# Shaping a nanobody against a plant phosphotransfer protein

The target, a histidine-containing phosphotransfer protein from Pentapetalae: MALSIVKGLLEQYVQSLFNEGIINEQFSRIQHLKMVGRTEHFVQLINSYCLDVESILAQLASSFDLPEVDFSKLAALAAEVTERSSRIGAEHVRLACVDLMRACEQMQKQKFLLALDWTKTEVTQTQNKLQVLVQMERRIMRLEAKQKI

The starting nanobody: QVQLVESGGGSVQAGGSLRLSCAASGKTSSIRIVGWFRQAPGKEREGVAALHIIFSDTYYADSVKGRFTVSLDNAKNTVYLQMNSLKPEDTALYYCAASRYSGLRLLIVENYAYWGQGTQVTVSA

Folding the sequences together gives this model.
Amino acid sequence: MALSIVKGLLEQYVQSLFNEGIINEQFSRIQHLKMVGRTEHFVQLINSYCLDVESILAQLASSFDLPEVDFSKLAALAAEVTERSSRIGAEHVRLACVDLMRACEQMQKQKFLLALDWTKTEVTQTQNKLQVLVQMERRIMRLEAKQKI
Amino acid sequence: QVQLVESGGGSVQAGGSLRLSCAASGKTSSIRIVGWFRQAPGKEREGVAALHIIFSDTYYADSVKGRFTVSLDNAKNTVYLQMNSLKPEDTALYYCAASRYSGLRLLIVENYAYWGQGTQVTVSA
Repeated sequence: MALSIVKGLLEQYVQSLFNEGIINEQFSRIQHLKMVGRTEHFVQLINSYCLDVESILAQLASSFDLPEVDFSKLAALAAEVTERSSRIGAEHVRLACVDLMRACEQMQKQKFLLALDWTKTEVTQTQNKLQVLVQMERRIMRLEAKQKI
Repeated sequence: QVQLVESGGGSVQAGGSLRLSCAASGKTSSIRIVGWFRQAPGKEREGVAALHIIFSDTYYADSVKGRFTVSLDNAKNTVYLQMNSLKPEDTALYYCAASRYSGLRLLIVENYAYWGQGTQVTVSA
């Protein structure tokens, strides 16, 4: 009973993230790991993404604070967030990075700062929502372990 | 939590000009794109123009390029559509719309979350 309820809530939650646009079809493809018994790997991919993106955002901020701003380096870091977000299907973060890369192309410091702030907001919201999902997956794994002989 | 109000519609003769206004209120700091759409009688709503709030880039449908100009007044939270050299085929109900994201196709109705009520533009031959 409790296990089937938590599984149902997780399915509804994932669907709500998809309907809102936080995640896209690529996220559904990485959920395949759960179907082949690799749920812990799926959780690790999500946690890795969140940690890596936080680190890249910190590098973006520190590189921007230097006396001479290197927009080529900023563009490379922004492209890394874009690529990692595409790989797991974090669509809102990917879309926010579009403005970062435009600011780098135009070499516009103030517009880059505004776009970076927006990207940080989207990353925080996505990270918080993905951590709820991770906690539900861990709850399910604990309940499944309890049911085994 | 974003409200959009259009104004400035009316009737003009072909070759005339009108300026439409779109005033935004509420939680406007999240808006990245403002678009103008129109719907002629018996036709589907179509994208006319769009403006990126931060970068001031503008986008236009081919049918209005060179005749219409979109601009922003940040102090008034208002976007304008200047329509010059108007033609009878420009007759439509004109809508203002807003999106949180710039990475989407900008003249596509489905990519906009917030909509005004529309203002009528009528161009007589």

The target's site is mostly helical, mixing acidic residues (Asp99, Glu122), basic ones (Arg102, Lys111) and hydrophobic ones (Leu95, Leu114, Trp118). Residues are numbered sequentially along each chain, without an antibody numbering scheme. All structures and binding effects described here are computed, and none has been measured.

## 1. What does a charge reversal in CDR1 do?

Arg32Glu replaces a binder arginine that lies against the target's Trp118. The variant is predicted to bind more weakly than the starting design. It has no reliable pose, but the target's nearby Asp99 could repel a glutamate.

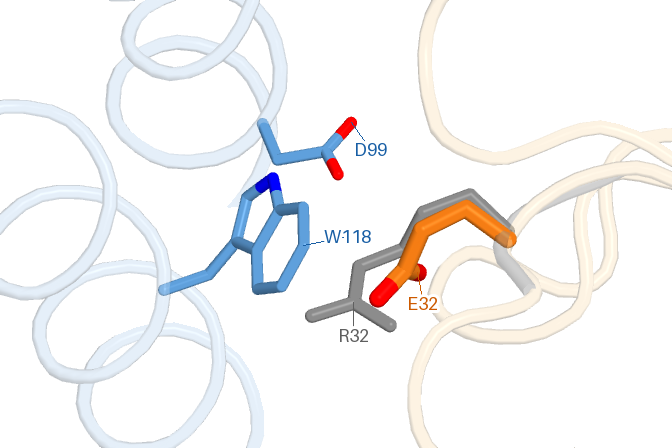
Arg32Glu, laid onto the earlier design's pose near Asp99 and Trp118, with the old side chain gray, the new one orange and target residues blue. Throughout, dashed lines are the polar contacts of just the one model drawn; the text goes by what most predictions agree on, which may be fewer bonds.

## 2. What happens when two rings are replaced?

His52Asp/Tyr101Ile changes CDR2 and CDR3 together. The binder's His52 hydrogen-bonds to the target's Asp99, while its Tyr101 hydrogen-bonds to the target's His92 and Glu122 and presses against both and Leu95. Predicted binding is reduced, and the pose is uncertain. Either mutation could be responsible: aspartate brings like charges together, and isoleucine has no polar group.

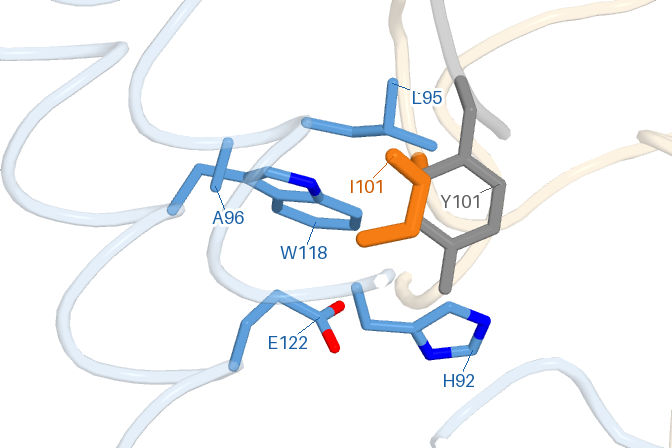
Tyr101Ile with the target's His92, Leu95, Trp118 and Glu122.

## 3. Does a residue outside the interface matter?

Arg105Glu reverses a CDR3 charge that has no lasting contact with the target. Predicted affinity rises, making this the best design so far. Glu105 also stays clear of the target, although the binder's Phe55 now reaches the target's Gln106. The effect may be indirect, as the contacts offer no clear explanation.

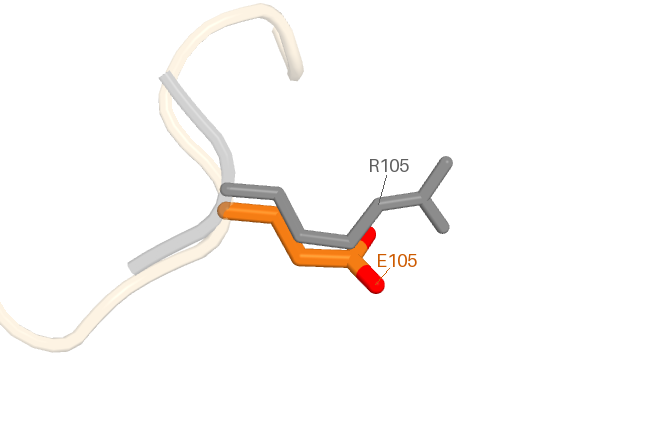
Arg105Glu, with no target residue close enough to draw.

## 4. How does an aromatic ring fare at position 32?

Arg32Tyr removes an arginine that, in the best design so far, forms a salt bridge with the target's Asp99 and rests on Trp118. This variant is expected to be a much weaker binder. Its placement is unresolved, but a ring probably cannot make up for the missing positive charge.

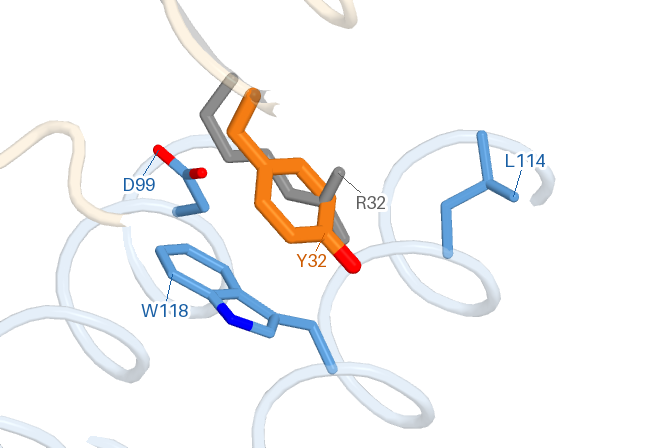
Arg32Tyr beside the target's Asp99, Leu114 and Trp118.

## 5. What about a neutral, polar side chain there?

Arg32Gln replaces the same arginine, the partner of the target's Asp99 and Trp118. Predicted affinity falls, with no dependable pose. Glutamine can donate hydrogen bonds, so the result suggests that arginine's charge or reach also matters.

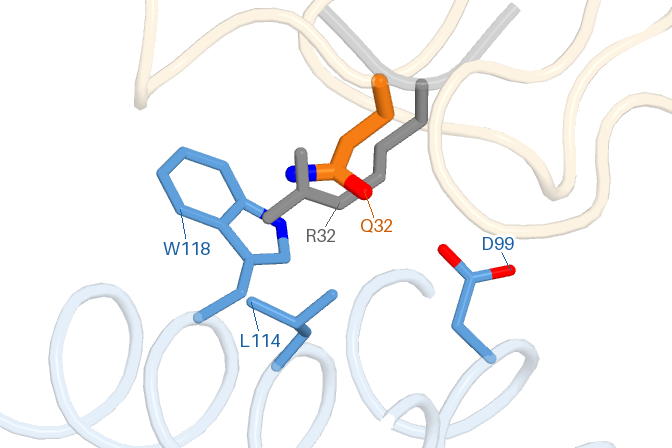
Arg32Gln beside the target's Asp99, Leu114 and Trp118.

## 6. What if a small hydroxyl gives way to a branched hydrocarbon?

Ser102Ile changes a CDR3 serine that hydrogen-bonds to the target's Asp99. Predicted binding is sharply reduced. The model settles on no clear arrangement; isoleucine may crowd the aspartate while offering it no hydrogen bond.

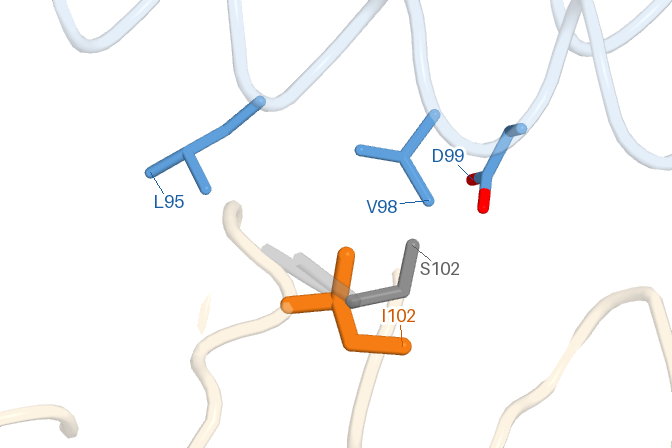
Ser102Ile near the target's Leu95, Val98 and Asp99.

## 7. How does a flexible chain compare with tyrosine?

Tyr101Met alters only the binder residue that hydrogen-bonds to the target's His92 and Glu122 and covers Leu95. The variant is predicted to bind more weakly, and its pose is in doubt. Methionine offers hydrophobic surface but is unlikely to satisfy those polar partners.

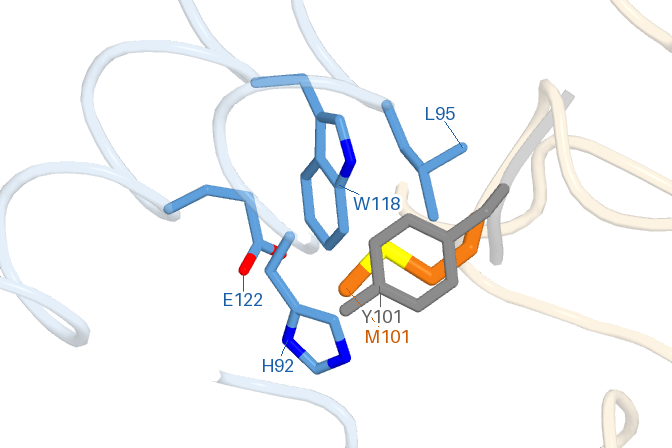
Tyr101Met among the target's His92, Leu95, Trp118 and Glu122.

## 8. What follows from enlarging one residue and trimming another?

In Ser30Ile/Phe55Ala, the binder's Ser30 starts out touching the target's Trp118, and its Phe55 lies across the target's Asp99, Arg102, Ala103, Gln106 and Lys111. Predicted affinity falls steeply, and no trustworthy pose emerges. Losing the ring's broad contact is a plausible cause, though the two mutations cannot be separated.

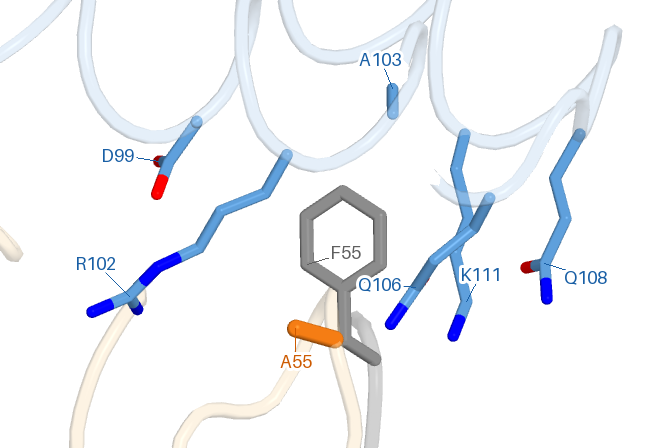
Phe55Ala with the target's Asp99, Arg102, Ala103, Gln106 and Lys111.

## 9. What does extra aromatic bulk do?

Phe55Trp/Gly103Tyr enlarges that same CDR2 ring and replaces a CDR3 glycine that only grazes the target's Leu95 and Val98. The variant is expected to be a stronger binder, and both mutations are kept.

Trp55 covers a similar patch and hydrogen-bonds to the target's Asp99, which phenylalanine's ring cannot do. Tyr103 settles on the target's Leu95. These gains may together outweigh two lost contacts, from the binder's His52 to Asp99 and from its Leu104 to Leu95.

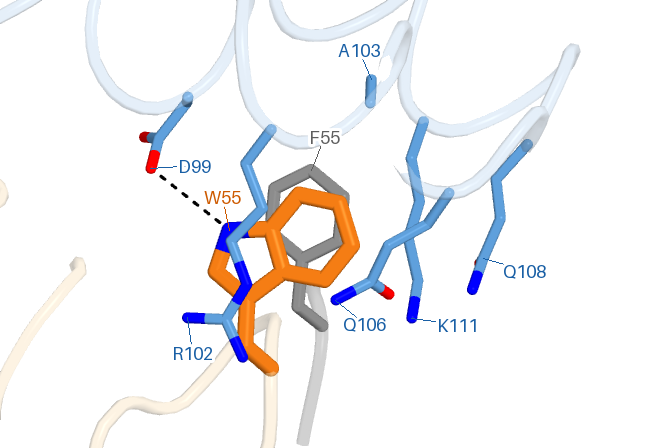
Phe55Trp with the target's Asp99, Arg102, Ala103, Gln106 and Lys111.

## 10. Does the position of a branch matter?

Ile54Leu reshapes a CDR2 residue that leans on the target's Lys111 and forms a backbone hydrogen bond with it. Predicted binding is improved, so the leucine is carried forward. It still touches Lys111 and now meets the target's Asp99, though the backbone bond is not seen in this model. Branching farther from the backbone may fit this surface better.

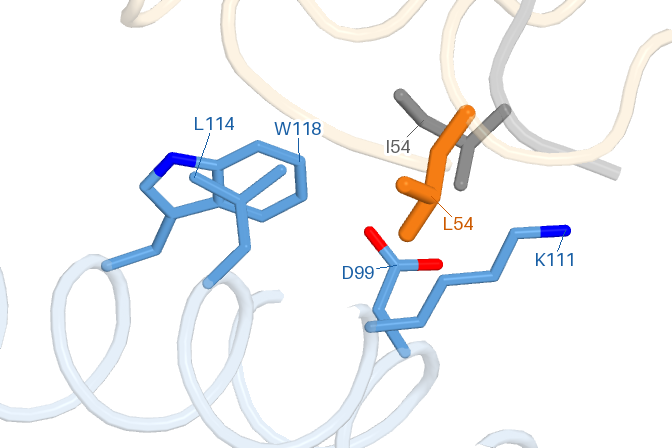
Ile54Leu among the target's Asp99, Lys111, Leu114 and Trp118.

## 11. What about smaller polar residues at 52 and 101?

His52Thr/Tyr101His replaces a histidine now only brushing the target's Asp99, along with the tyrosine that engages the target's His92, Leu95 and Glu122. This variant is predicted to bind more tightly and becomes the best design so far.

Thr52 makes no persistent contact, while His101 keeps both of tyrosine's hydrogen bonds and packs against His92. The binder's Leu54 gains the target's Leu114, and its Tyr103 leaves Leu95 and hydrogen-bonds to the target's Glu20 backbone. Two other links disappear: binder Arg100 to Glu122, and binder Ser102 to Asp99. The loops may seat better overall, but neither mutation can be credited alone.

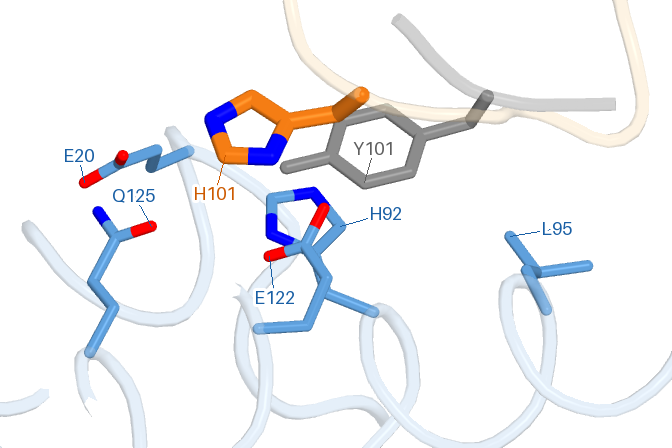
Tyr101His with the target's Glu20, His92, Leu95 and Glu122.

## 12. What happens without the side chain at 104?

Leu104Gly removes a CDR3 leucine that is once again resting on the target's Leu95. Predicted affinity drops substantially. Glycine has no stable contact, and although the binder's Tyr103 moves onto Leu95, its His101 loses the packing against His92 and the bond to Glu122. The leucine probably both buries hydrophobic surface and steadies the loop.

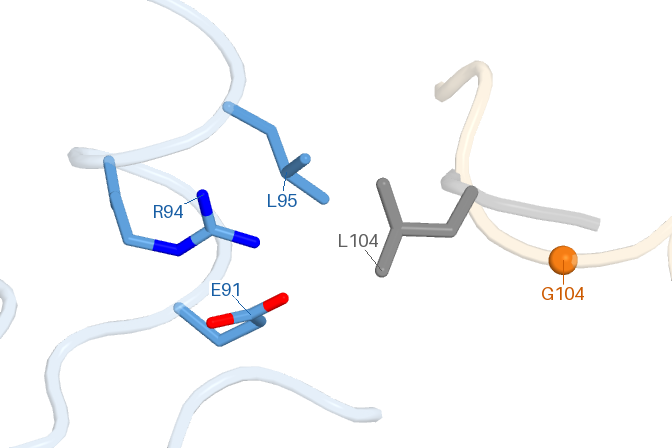
Leu104Gly near the target's Glu91, Arg94 and Leu95.

## 13. What does a methyl group at the edge do?

Ser29Thr modifies a CDR1 serine that just skims the target's Trp118. Predicted binding is essentially unchanged, and the serine stays. Threonine makes equally little contact, so its methyl probably has little to press against.

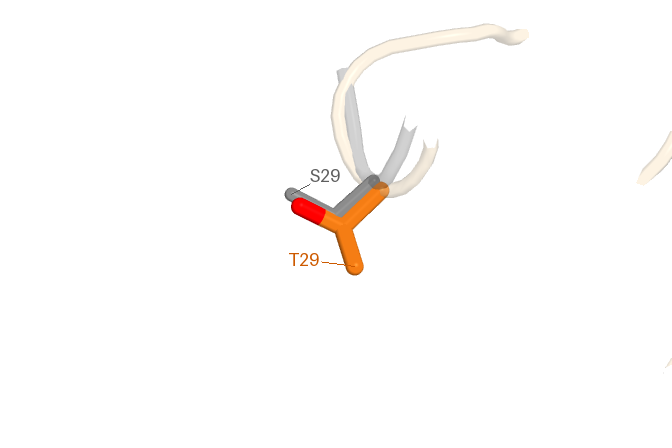
Ser29Thr, with no target residue near enough to show.

## 14. What if CDR3 trades polar and hydrophobic positions?

His101Ile/Leu106His replaces the histidine bonded to the target's His92 and Glu122, plus a binder leucine with no regular target contact. The variant is predicted to bind far more weakly. Ile101 hardly reaches Glu122, His106 finds no steady partner, and the binder's Tyr103 loses its bond to the target's Glu20. Lost hydrogen bonding at 101 would fit the methionine result, though His106 may contribute.

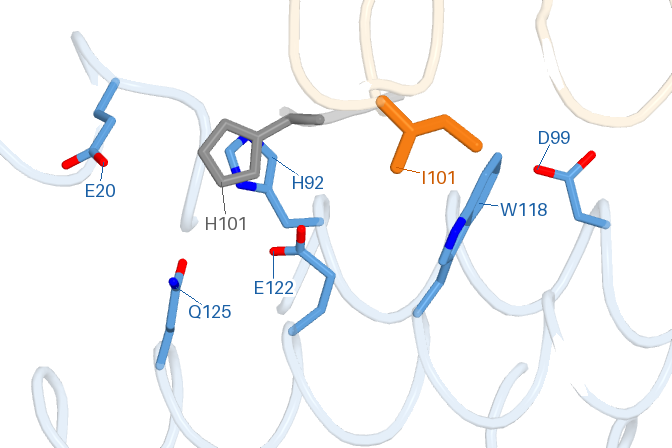
His101Ile with the target's Glu20, His92, Trp118 and Glu122.

## 15. What comes of changing both 32 and 104?

Arg32Gly/Leu104Asn replaces the leucine on the target's Leu95 and an arginine that now lies on the target's Trp118, hydrogen-bonds to its backbone and pairs with Glu122. Predicted binding is greatly reduced.

Gly32 scarcely meets Trp118, and Asn104 holds no contact. The binder's Arg100 regains Glu122 and its Tyr103 trades Glu20 for Leu95, apparently without compensating. Both mutations may hurt, since each position also fared poorly when changed alone.

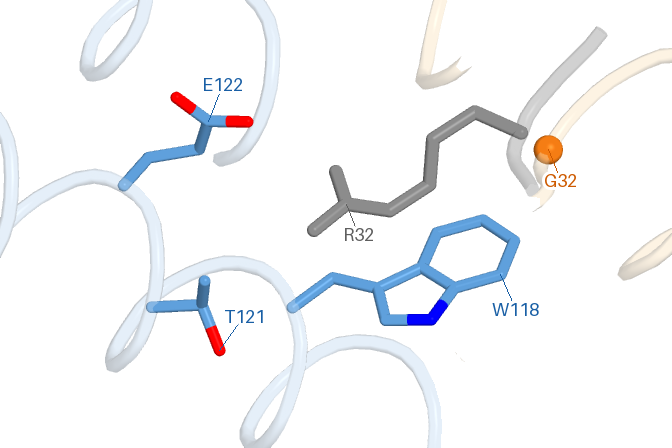
Arg32Gly near the target's Trp118, Thr121 and Glu122.

## What does this target want from a binder?

The best design overall is variant 11, carrying His52Thr/Ile54Leu/Phe55Trp/Tyr101His/Gly103Tyr/Arg105Glu: QVQLVESGGGSVQAGGSLRLSCAASGKTSSIRIVGWFRQAPGKEREGVAALTILWSDTYYADSVKGRFTVSLDNAKNTVYLQMNSLKPEDTALYYCAASRHSYLELLIVENYAYWGQGTQVTVSA

It is predicted to bind much more tightly than the starting nanobody, although its modelled interface is only moderately certain.

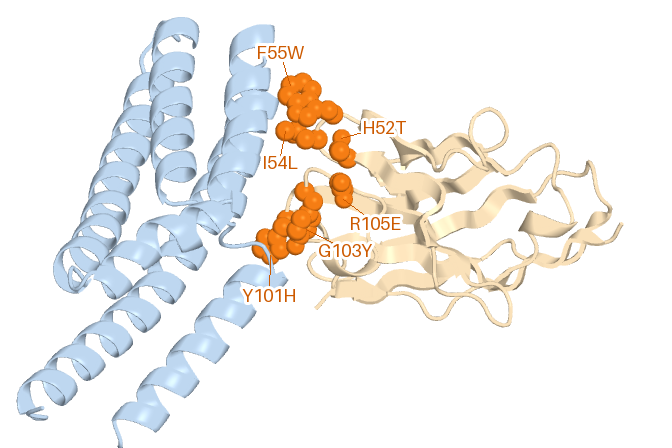
The final complex, with the target pale blue, the binder pale orange and side chains that differ from the start as orange spheres.

In CDR1, the predictions favor a long, positive arginine at 32, lying on the target's Trp118 and reaching an acidic residue. In CDR2, they favor leucine at 54 against the target's Lys111, Leu114 and Trp118, and a large aromatic at 55, with tryptophan also bonding to Asp99. The binder's Asp57, never varied, pairs with the target's Arg102.

In CDR3, they favor a hydrogen-bonding ring at 101 for the target's His92 and Glu122, and hydrophobic leucine at 104 for Leu95. Glutamate is preferred to arginine at 105 for unclear reasons, while Tyr103 and Thr52 have support only from paired mutations.

The predictions argue against removing the charge at 32, placing nonpolar side chains at 101 or 102, or stripping hydrophobic bulk from 104 and probably 55.